User: The target is 1-deoxy-D-xylulose-5-phosphate synthase.

Target sequence: MRKQFSKILLELAEKNPDIYLLVGDIGYQIFDEFKEKLPSRFINLGVCEQSLISFSAGMALEGLKPYVYTITPFLIERPFEQIKLDIDQQNVNVKLVGYADYPTQGPTHAEIDARWLMSRFKNILCYFPEDSKETRDCVIDAYSTNKPCFISLKKDKNAEKSKDDKH

Starting binder: GFDEDAKEVYSKDDDDYKIIAKLDKDGILGLYIYNKKKKKHIYVYINTGIINYDEYKDLLKYAVKNYVHQYKKYLNQ

The predicted pose of the binder on its target:
């Protein structure tokens, strides 16, 4: 699912100059082509996820189309207050993209019920694709709306082992 | 009324608002908003985790935009 997400996001970004990709020091290899082709719209923040969310909300308020990618617990647990206040309450066009099939590397990687947690929000639209075809459909559907979105990516059952899973 | 080492990220002084945002060396964003019509102000400290002002000052303006949008609504109550 991550490879299909990266591919469709680059296709959209080549057509729409307002699309930005923000990552929290993860997913480098998956987004190498995006970074190569669109370096000014690829932002790696080696900073806390709270600031990552607040930057993205501010970008959306200015009319940009930010996509925020990291592993699901870093994306939705660490900046939960910022997601509530900056994204959901303001109803701003930020696309949150989490990778749910990360390896266990300690307490920060504990499993989270992302469907239950993210379904609490009033405005955020949630997507849980089951394969790479559904991933494409979900990304296109999320792109077509100005609503905030959360897209949960999983390991494709036919996917090769990824080297960017170093958490 | 900021730390003397704090660097300006954003400022605006119009008929309705005075706004000043500065980042200190420890990554704390100080935000001052004064509503001139209501004669109400707020001072907020946000830990951004960003210590490299020159690299991130443009992104920090987006964080300021986010917080200003929220605190203006609060100050108009």

Model: Every structure here, and every verdict on whether a swap helps, hurts or leaves binding alone, is computed rather than measured.

User: What does p.Thr48Ile do to the binder?

Model: Thr48, in a binder loop, makes a backbone hydrogen bond to target Ser51. The mutant is predicted to bind worse, so the starting design remains the reference, the best so far on which each mutant is built. That bond survives, and binder Tyr56 gains one to the backbone of target Asn44, so the contacts don't explain the loss.

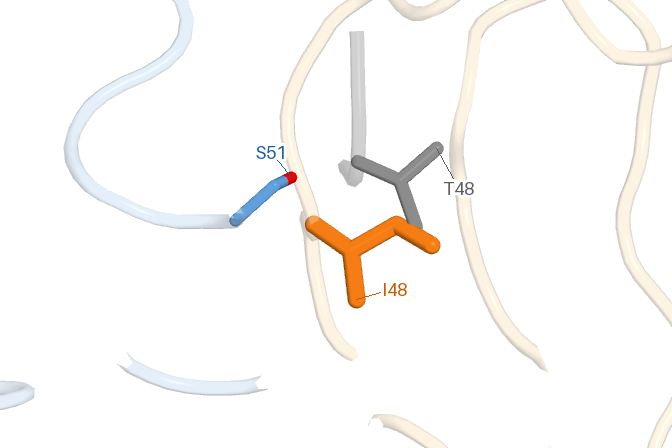
The p.Thr48Ile swap beside target Ser51, with the old side chain gray, the new one orange and the target blue. In every panel, a dashed line is a polar contact in that particular model; the description keeps to bonds found in a majority of the models.

User: And p.Leu60Ala?

Model: Leu60, on the binder's helix, rests against target Phe55. This mutant underperforms in silico. Alanine hardly reaches the ring, which probably costs hydrophobic burial.

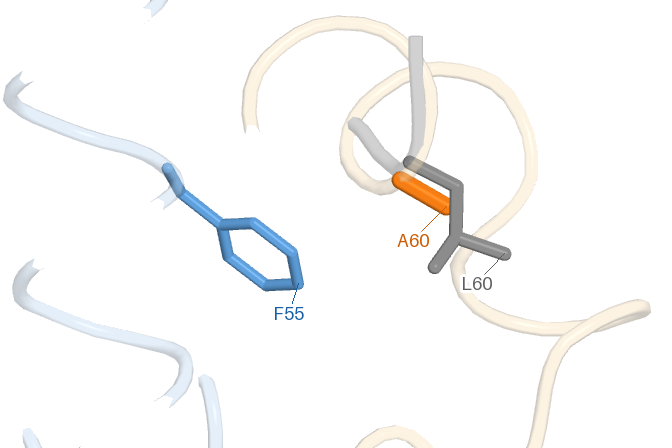
The p.Leu60Ala swap beside target Phe55.

User: What about p.Lys65Val?

Model: Lys65, also on the helix, forms a salt bridge with target Glu62. The mutant is predicted to bind better and becomes the reference. Valine sits against target Gly58, Leu61 and Glu62, suggesting that covering this patch with a compact nonpolar group is worth more than the charge pair.

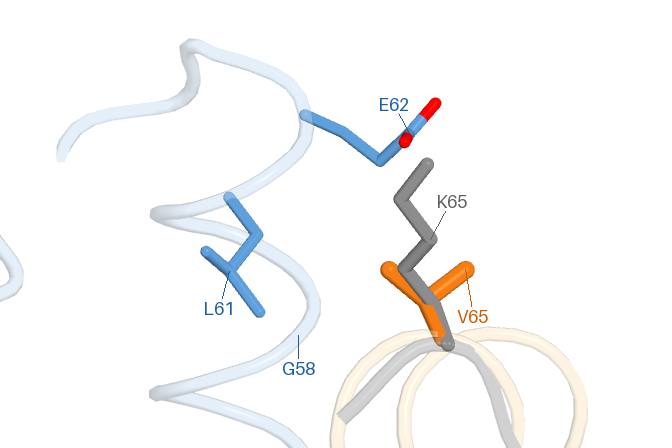
The p.Lys65Val swap with target Gly58, Leu61 and Glu62.

User: How does p.Thr48Leu fare?

Model: Thr48 has its backbone bond to target Ser51. With leucine, the design is less likely to bind, by the model. The bond persists, while binder Asn66 loses touch with target Ala57. Since isoleucine also loses, this loop position may prefer a small or polar residue.

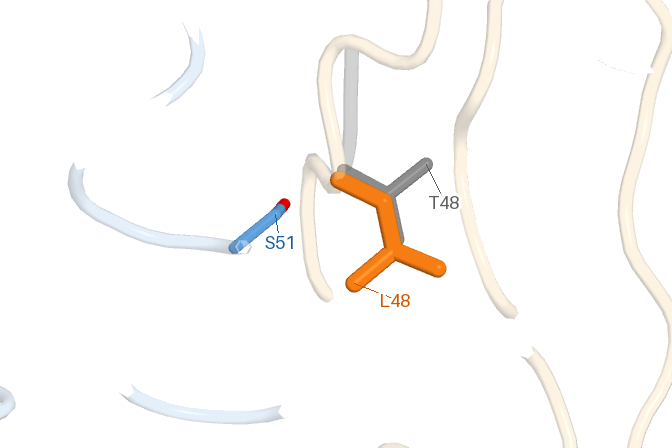
The p.Thr48Leu swap beside target Ser51.

User: What about p.Ala63Glu + p.Val65Trp?

Model: On the helix, Ala63 touches target Phe55, and Val65 covers target Gly58, Leu61 and Glu62. The pair underperforms in silico. Glu63 hydrogen-bonds to target Ser51 and meets Ser54 and Phe55, while Trp65 keeps only target Glu62. Burying a charge or losing valine's fit could be responsible.

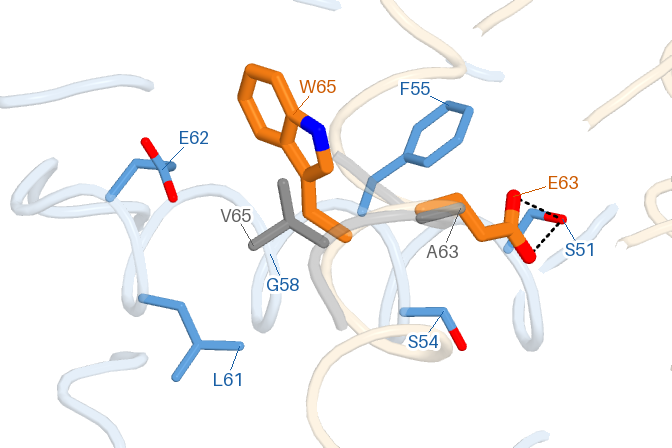
The p.Ala63Glu + p.Val65Trp swaps with target Ser51, Phe55, Leu61 and Glu62.

User: And p.Tyr67His?

Model: Binder Tyr67 leans from the helix onto target Ser54 and hydrogen-bonds to it. Predicted binding is worse. The shorter histidine only grazes that serine, a loss apparently not repaid by a new bond from binder Gln70 to the backbone of target Leu85.

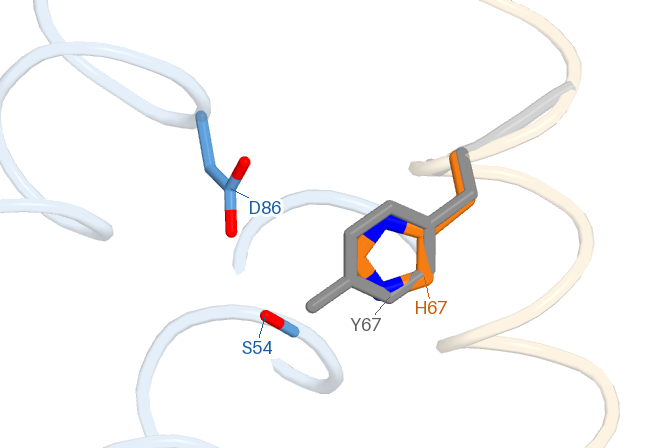
The p.Tyr67His swap with target Ser54 and Asp86.

User: What happens with p.Asn66His?

Model: Asn66, on the helix, touches target Ala57 and hydrogen-bonds to target Asp86 and Gln90. The mutant is far less likely to bind, by the model. Its placement is too uncertain to describe contacts, but a ring plausibly fits badly where the small amide serves both polar partners.

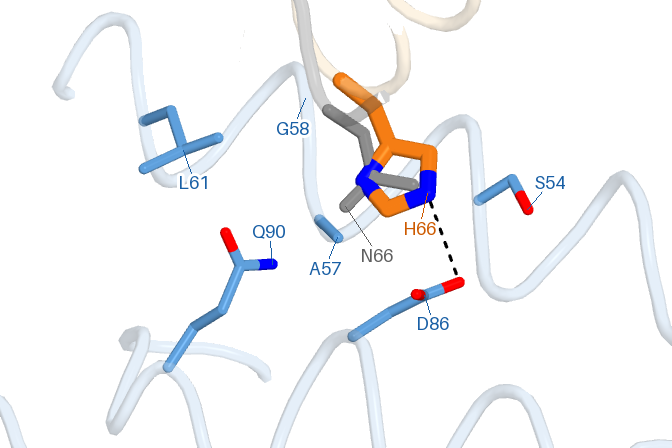
The p.Asn66His swap with target Ala57, Asp86 and Gln90.

User: How about p.Val65Asn + p.His69Met?

Model: Val65 lies against target Gly58, Leu61 and Glu62, and His69, a helical turn along, shares that leucine. This mutant is predicted to bind much worse. Met69 retains the leucine contact, whereas Asn65 trades its packing for a hydrogen bond to target Glu62. Lost nonpolar cover is a likely cause, though neither swap is tested alone.

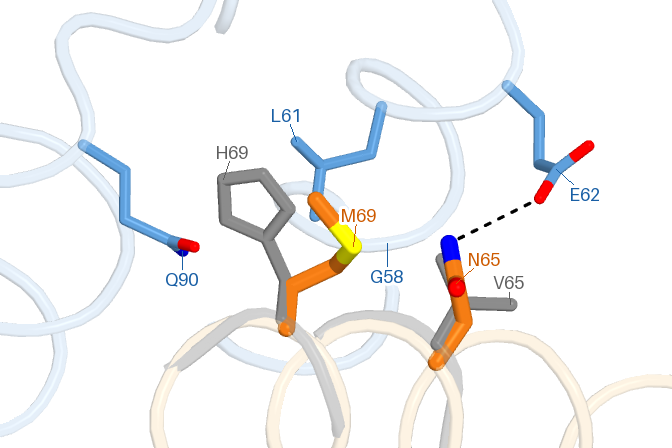
The p.Val65Asn + p.His69Met swaps with target Gly58, Leu61, Glu62 and Gln90.

User: And p.Gly49Met + p.Leu60Met?

Model: Binder loop residue Gly49 just brushes target Cys48, and Leu60 contacts target Phe55. In silico, the combination underperforms. Met49 reaches target Gln50, Met60 stays on the phenylalanine, and binder Ile50 gains target Ser51. These added contacts leave the decline unexplained.

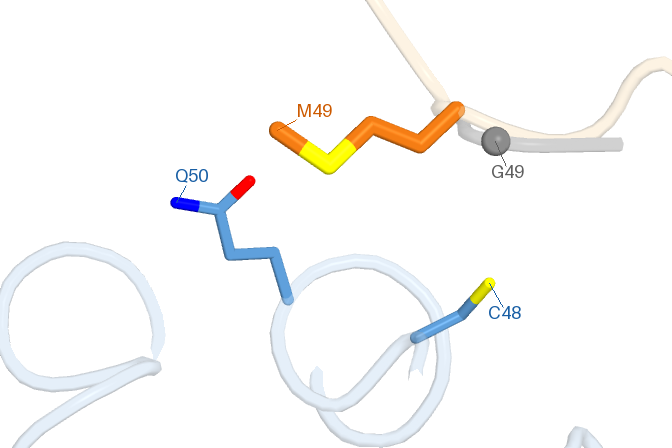
The p.Gly49Met swap with target Cys48 and Gln50.

User: What does p.Tyr62Arg + p.His69Ile do?

Model: Tyr62, on the binder's helix, spans target Phe55, Gly58, Met59, Glu62 and Leu64, while His69 touches target Leu61. Predicted binding is far worse. No reliable arrangement of the complex emerges. Putting a charge on that largely nonpolar surface may be the trouble, but the isoleucine could contribute.

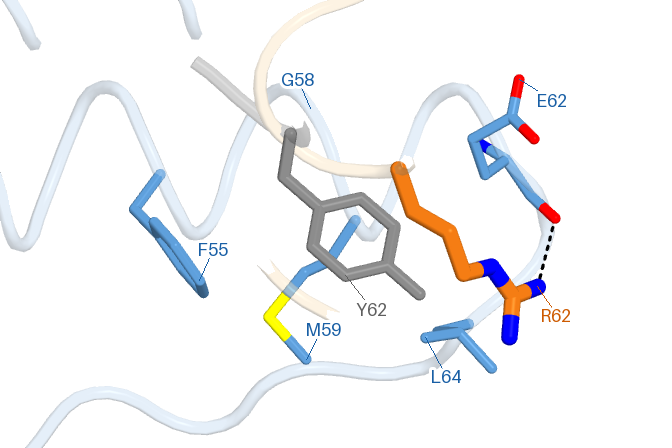
The p.Tyr62Arg swap with target Phe55, Gly58, Met59, Glu62 and Leu64.

User: What about p.Glu4Lys + p.Thr48Ile?

Model: Binder Glu4, in a loop, has no lasting target contact, and Thr48 has its backbone bond to target Ser51. The model rates this mutant less likely to bind. Lys4 finds no partner, the bond remains, and binder Ile50 gains target Phe55. The result echoes p.Thr48Ile alone, again without a clear cause in the contacts.

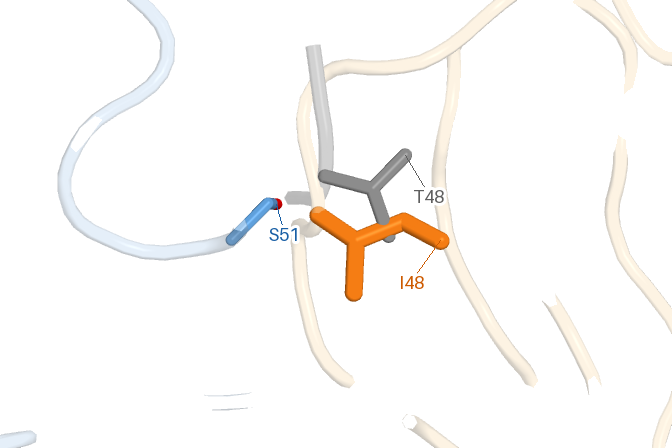
The p.Thr48Ile swap next to target Ser51.

User: And p.Leu60Trp + p.Asn66Met?

Model: Leu60 rests on target Phe55, while Asn66 touches target Ala57 and bonds to Asp86 and Gln90. The mutant underperforms badly in silico. Trp60 keeps the phenylalanine and Met66 packs broadly, but those hydrogen bonds vanish, and binder Tyr62, Val65 and Tyr67 each lose some packing. Together with p.Asn66His, this suggests the amide matters, although tryptophan may share the blame.

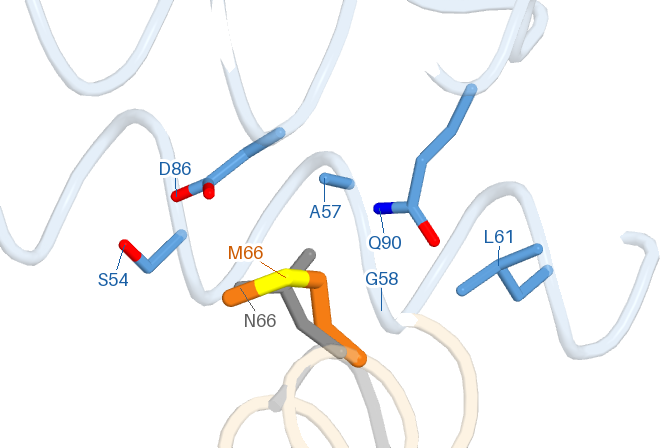
The p.Asn66Met swap with target Ser54, Ala57, Asp86 and Gln90.

User: How does p.Lys61Tyr + p.His69Asn fare?

Model: Binder Lys61, on the helix, has no stable target contact, and His69 touches target Leu61. The pair outperforms in silico, so both swaps join Val65 in the reference. Tyr61 lies against target Glu62 and hydrogen-bonds to it, while Asn69 keeps the leucine and bonds to target Gln90. Either added bond could account for the gain.

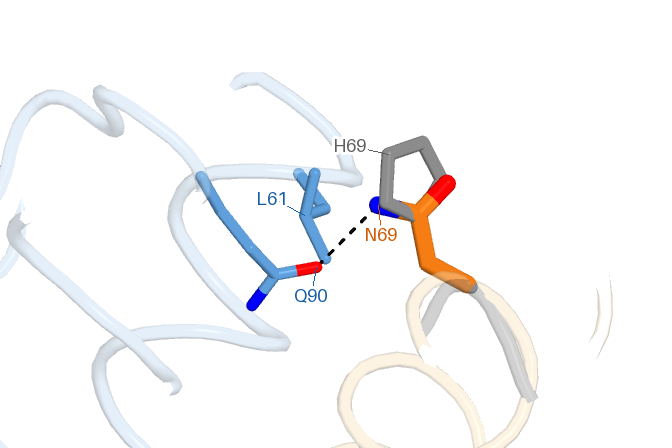
The p.His69Asn swap with target Leu61 and Gln90.

User: What about p.Tyr10Leu + p.Ala63Gly?

Model: Tyr10, on a binder strand, makes no consistent target contact, while Ala63 touches target Phe55. This mutant is more likely to bind, by the model, and becomes the reference. Leu10 stays out of the interface and Gly63 scarcely meets the ring. Binder Ile50 and Leu59 gain target Leu45, and binder Tyr56 bonds to the backbone of target Asn44, though binder Tyr62, Asn66 and Tyr67 give up some interactions. Glycine may let the helix settle differently, or Leu10 may act through the fold.

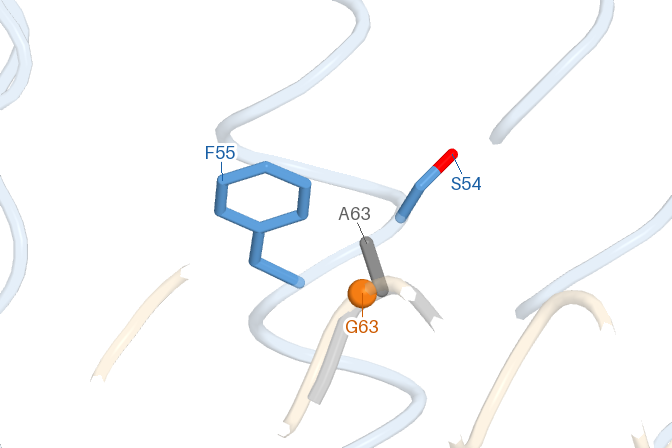
The p.Ala63Gly swap with target Ser54 and Phe55.

User: And p.Tyr62His + p.Lys73Glu?

Model: Tyr62 now covers target Gly58, Met59, Glu62 and Leu64, while Lys73, late in the helix, skims target Gln90. The mutant is predicted to bind far worse. His62 packs only against target Met59 and bonds to Glu62, which loses its bond from binder Tyr61. Glu73 has no steady partner. Reduced aromatic cover may hurt, as may the charge reversal.

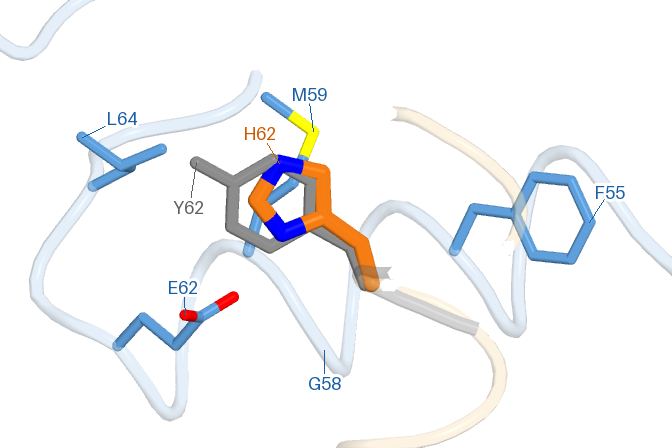
The p.Tyr62His swap with target Gly58, Met59, Glu62 and Leu64.

User: What happens with p.Gly63Ala + p.Val65Lys?

Model: Gly63 hardly meets target Phe55, and Val65 sits on target Gly58, Leu61 and Glu62. Restoring both starting residues makes binding much less likely, by the model. Ala63 regains the phenylalanine, but Lys65 makes only glancing contact, with no salt bridge. Binder Tyr56 and Tyr61 lose their hydrogen bonds too. This fits valine's earlier advantage, though the two effects aren't separated.

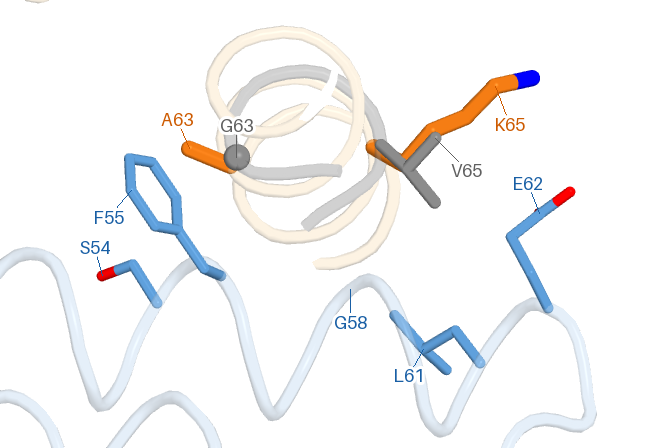
The p.Gly63Ala + p.Val65Lys swaps with target Phe55, Gly58, Leu61 and Glu62.

User: How about p.Gly30Glu + p.His41Ser?

Model: Both residues lie on binder strands without persistent target contacts. Predicted binding is essentially unchanged, and the reference stays. Neither new side chain engages the target, which probably explains the indifference.

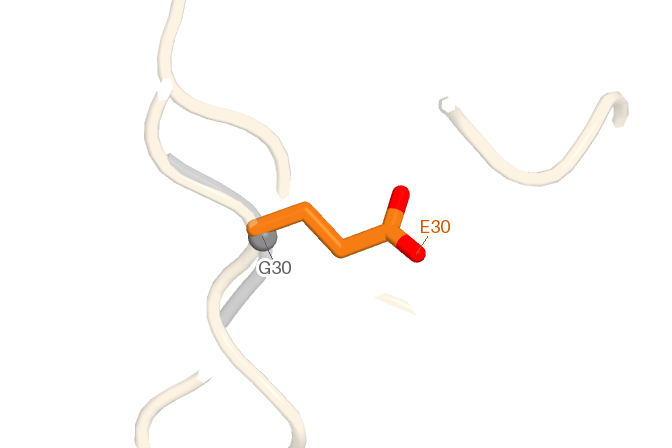
The p.Gly30Glu swap, with no target residue near enough to draw.

User: And p.Tyr62Arg + p.Tyr67Phe?

Model: Tyr62 covers target Gly58, Met59, Glu62 and Leu64, and Tyr67 rests on target Ser54. The mutant underperforms by a wide margin in silico. Arg62 forms a salt bridge with target Glu62 but packs only against Met59, while Phe67 keeps the serine contact. Lost tyrosine packing at binder position 62 seems the likelier cause, although that position is never changed alone.

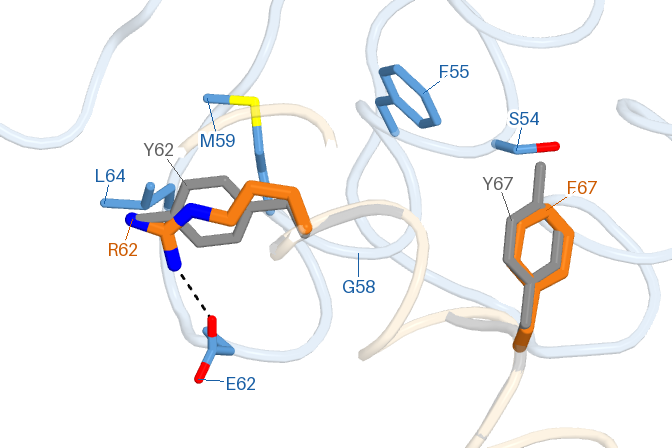
The p.Tyr62Arg + p.Tyr67Phe swaps with target Ser54, Met59, Glu62 and Leu64.

User: Which design comes out best, and what does this target want?

Model: The best carries p.Tyr10Leu + p.Lys61Tyr + p.Ala63Gly + p.Lys65Val + p.His69Asn. It is predicted to bind far better than the start, with a confidently modelled interface.

Its sequence: GFDEDAKEVLSKDDDDYKIIAKLDKDGILGLYIYNKKKKKHIYVYINTGIINYDEYKDLLYYGVVNYVNQYKKYLNQ

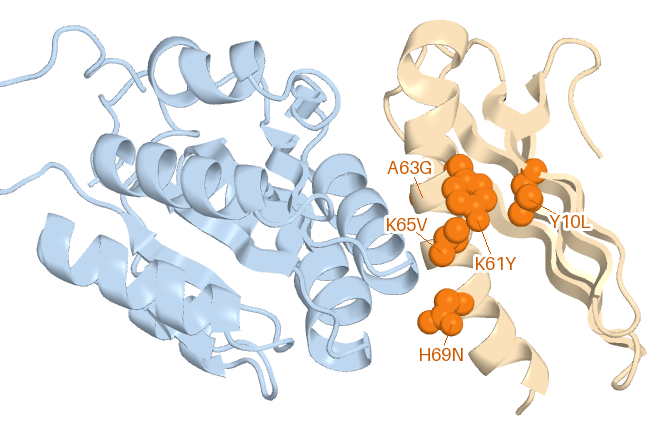
The whole final complex, with the target pale blue, the binder pale orange and side chains that differ from the start as orange spheres.

The predictions favor a helix that covers the target's nonpolar surface. Binder Leu59 and Leu60 lie on target Phe55, the ring of binder Tyr62 spreads over target Gly58, Met59 and Leu64, and a compact Val65 meets target Leu61. Binder Ile50 and Tyr56 extend that cover to target Leu45.

They also favor neutral hydrogen-bonding groups alongside: binder Asn66 and Gln70 at target Asp86 and Gln90, with Tyr67 kept against target Ser54 and Thr48 by target Ser51. Binder Tyr61 with Asn69, and Gly63 with Leu10, are supported only as pairs.

By the model, the binder changes to avoid are larger hydrophobic residues at 48, trimming Leu60 to alanine, replacing Tyr62 or Asn66, and bulky or polar residues at 65. In these mutants, a salt bridge or hydrogen bond to target Glu62 does not appear to repay the packing given up for it.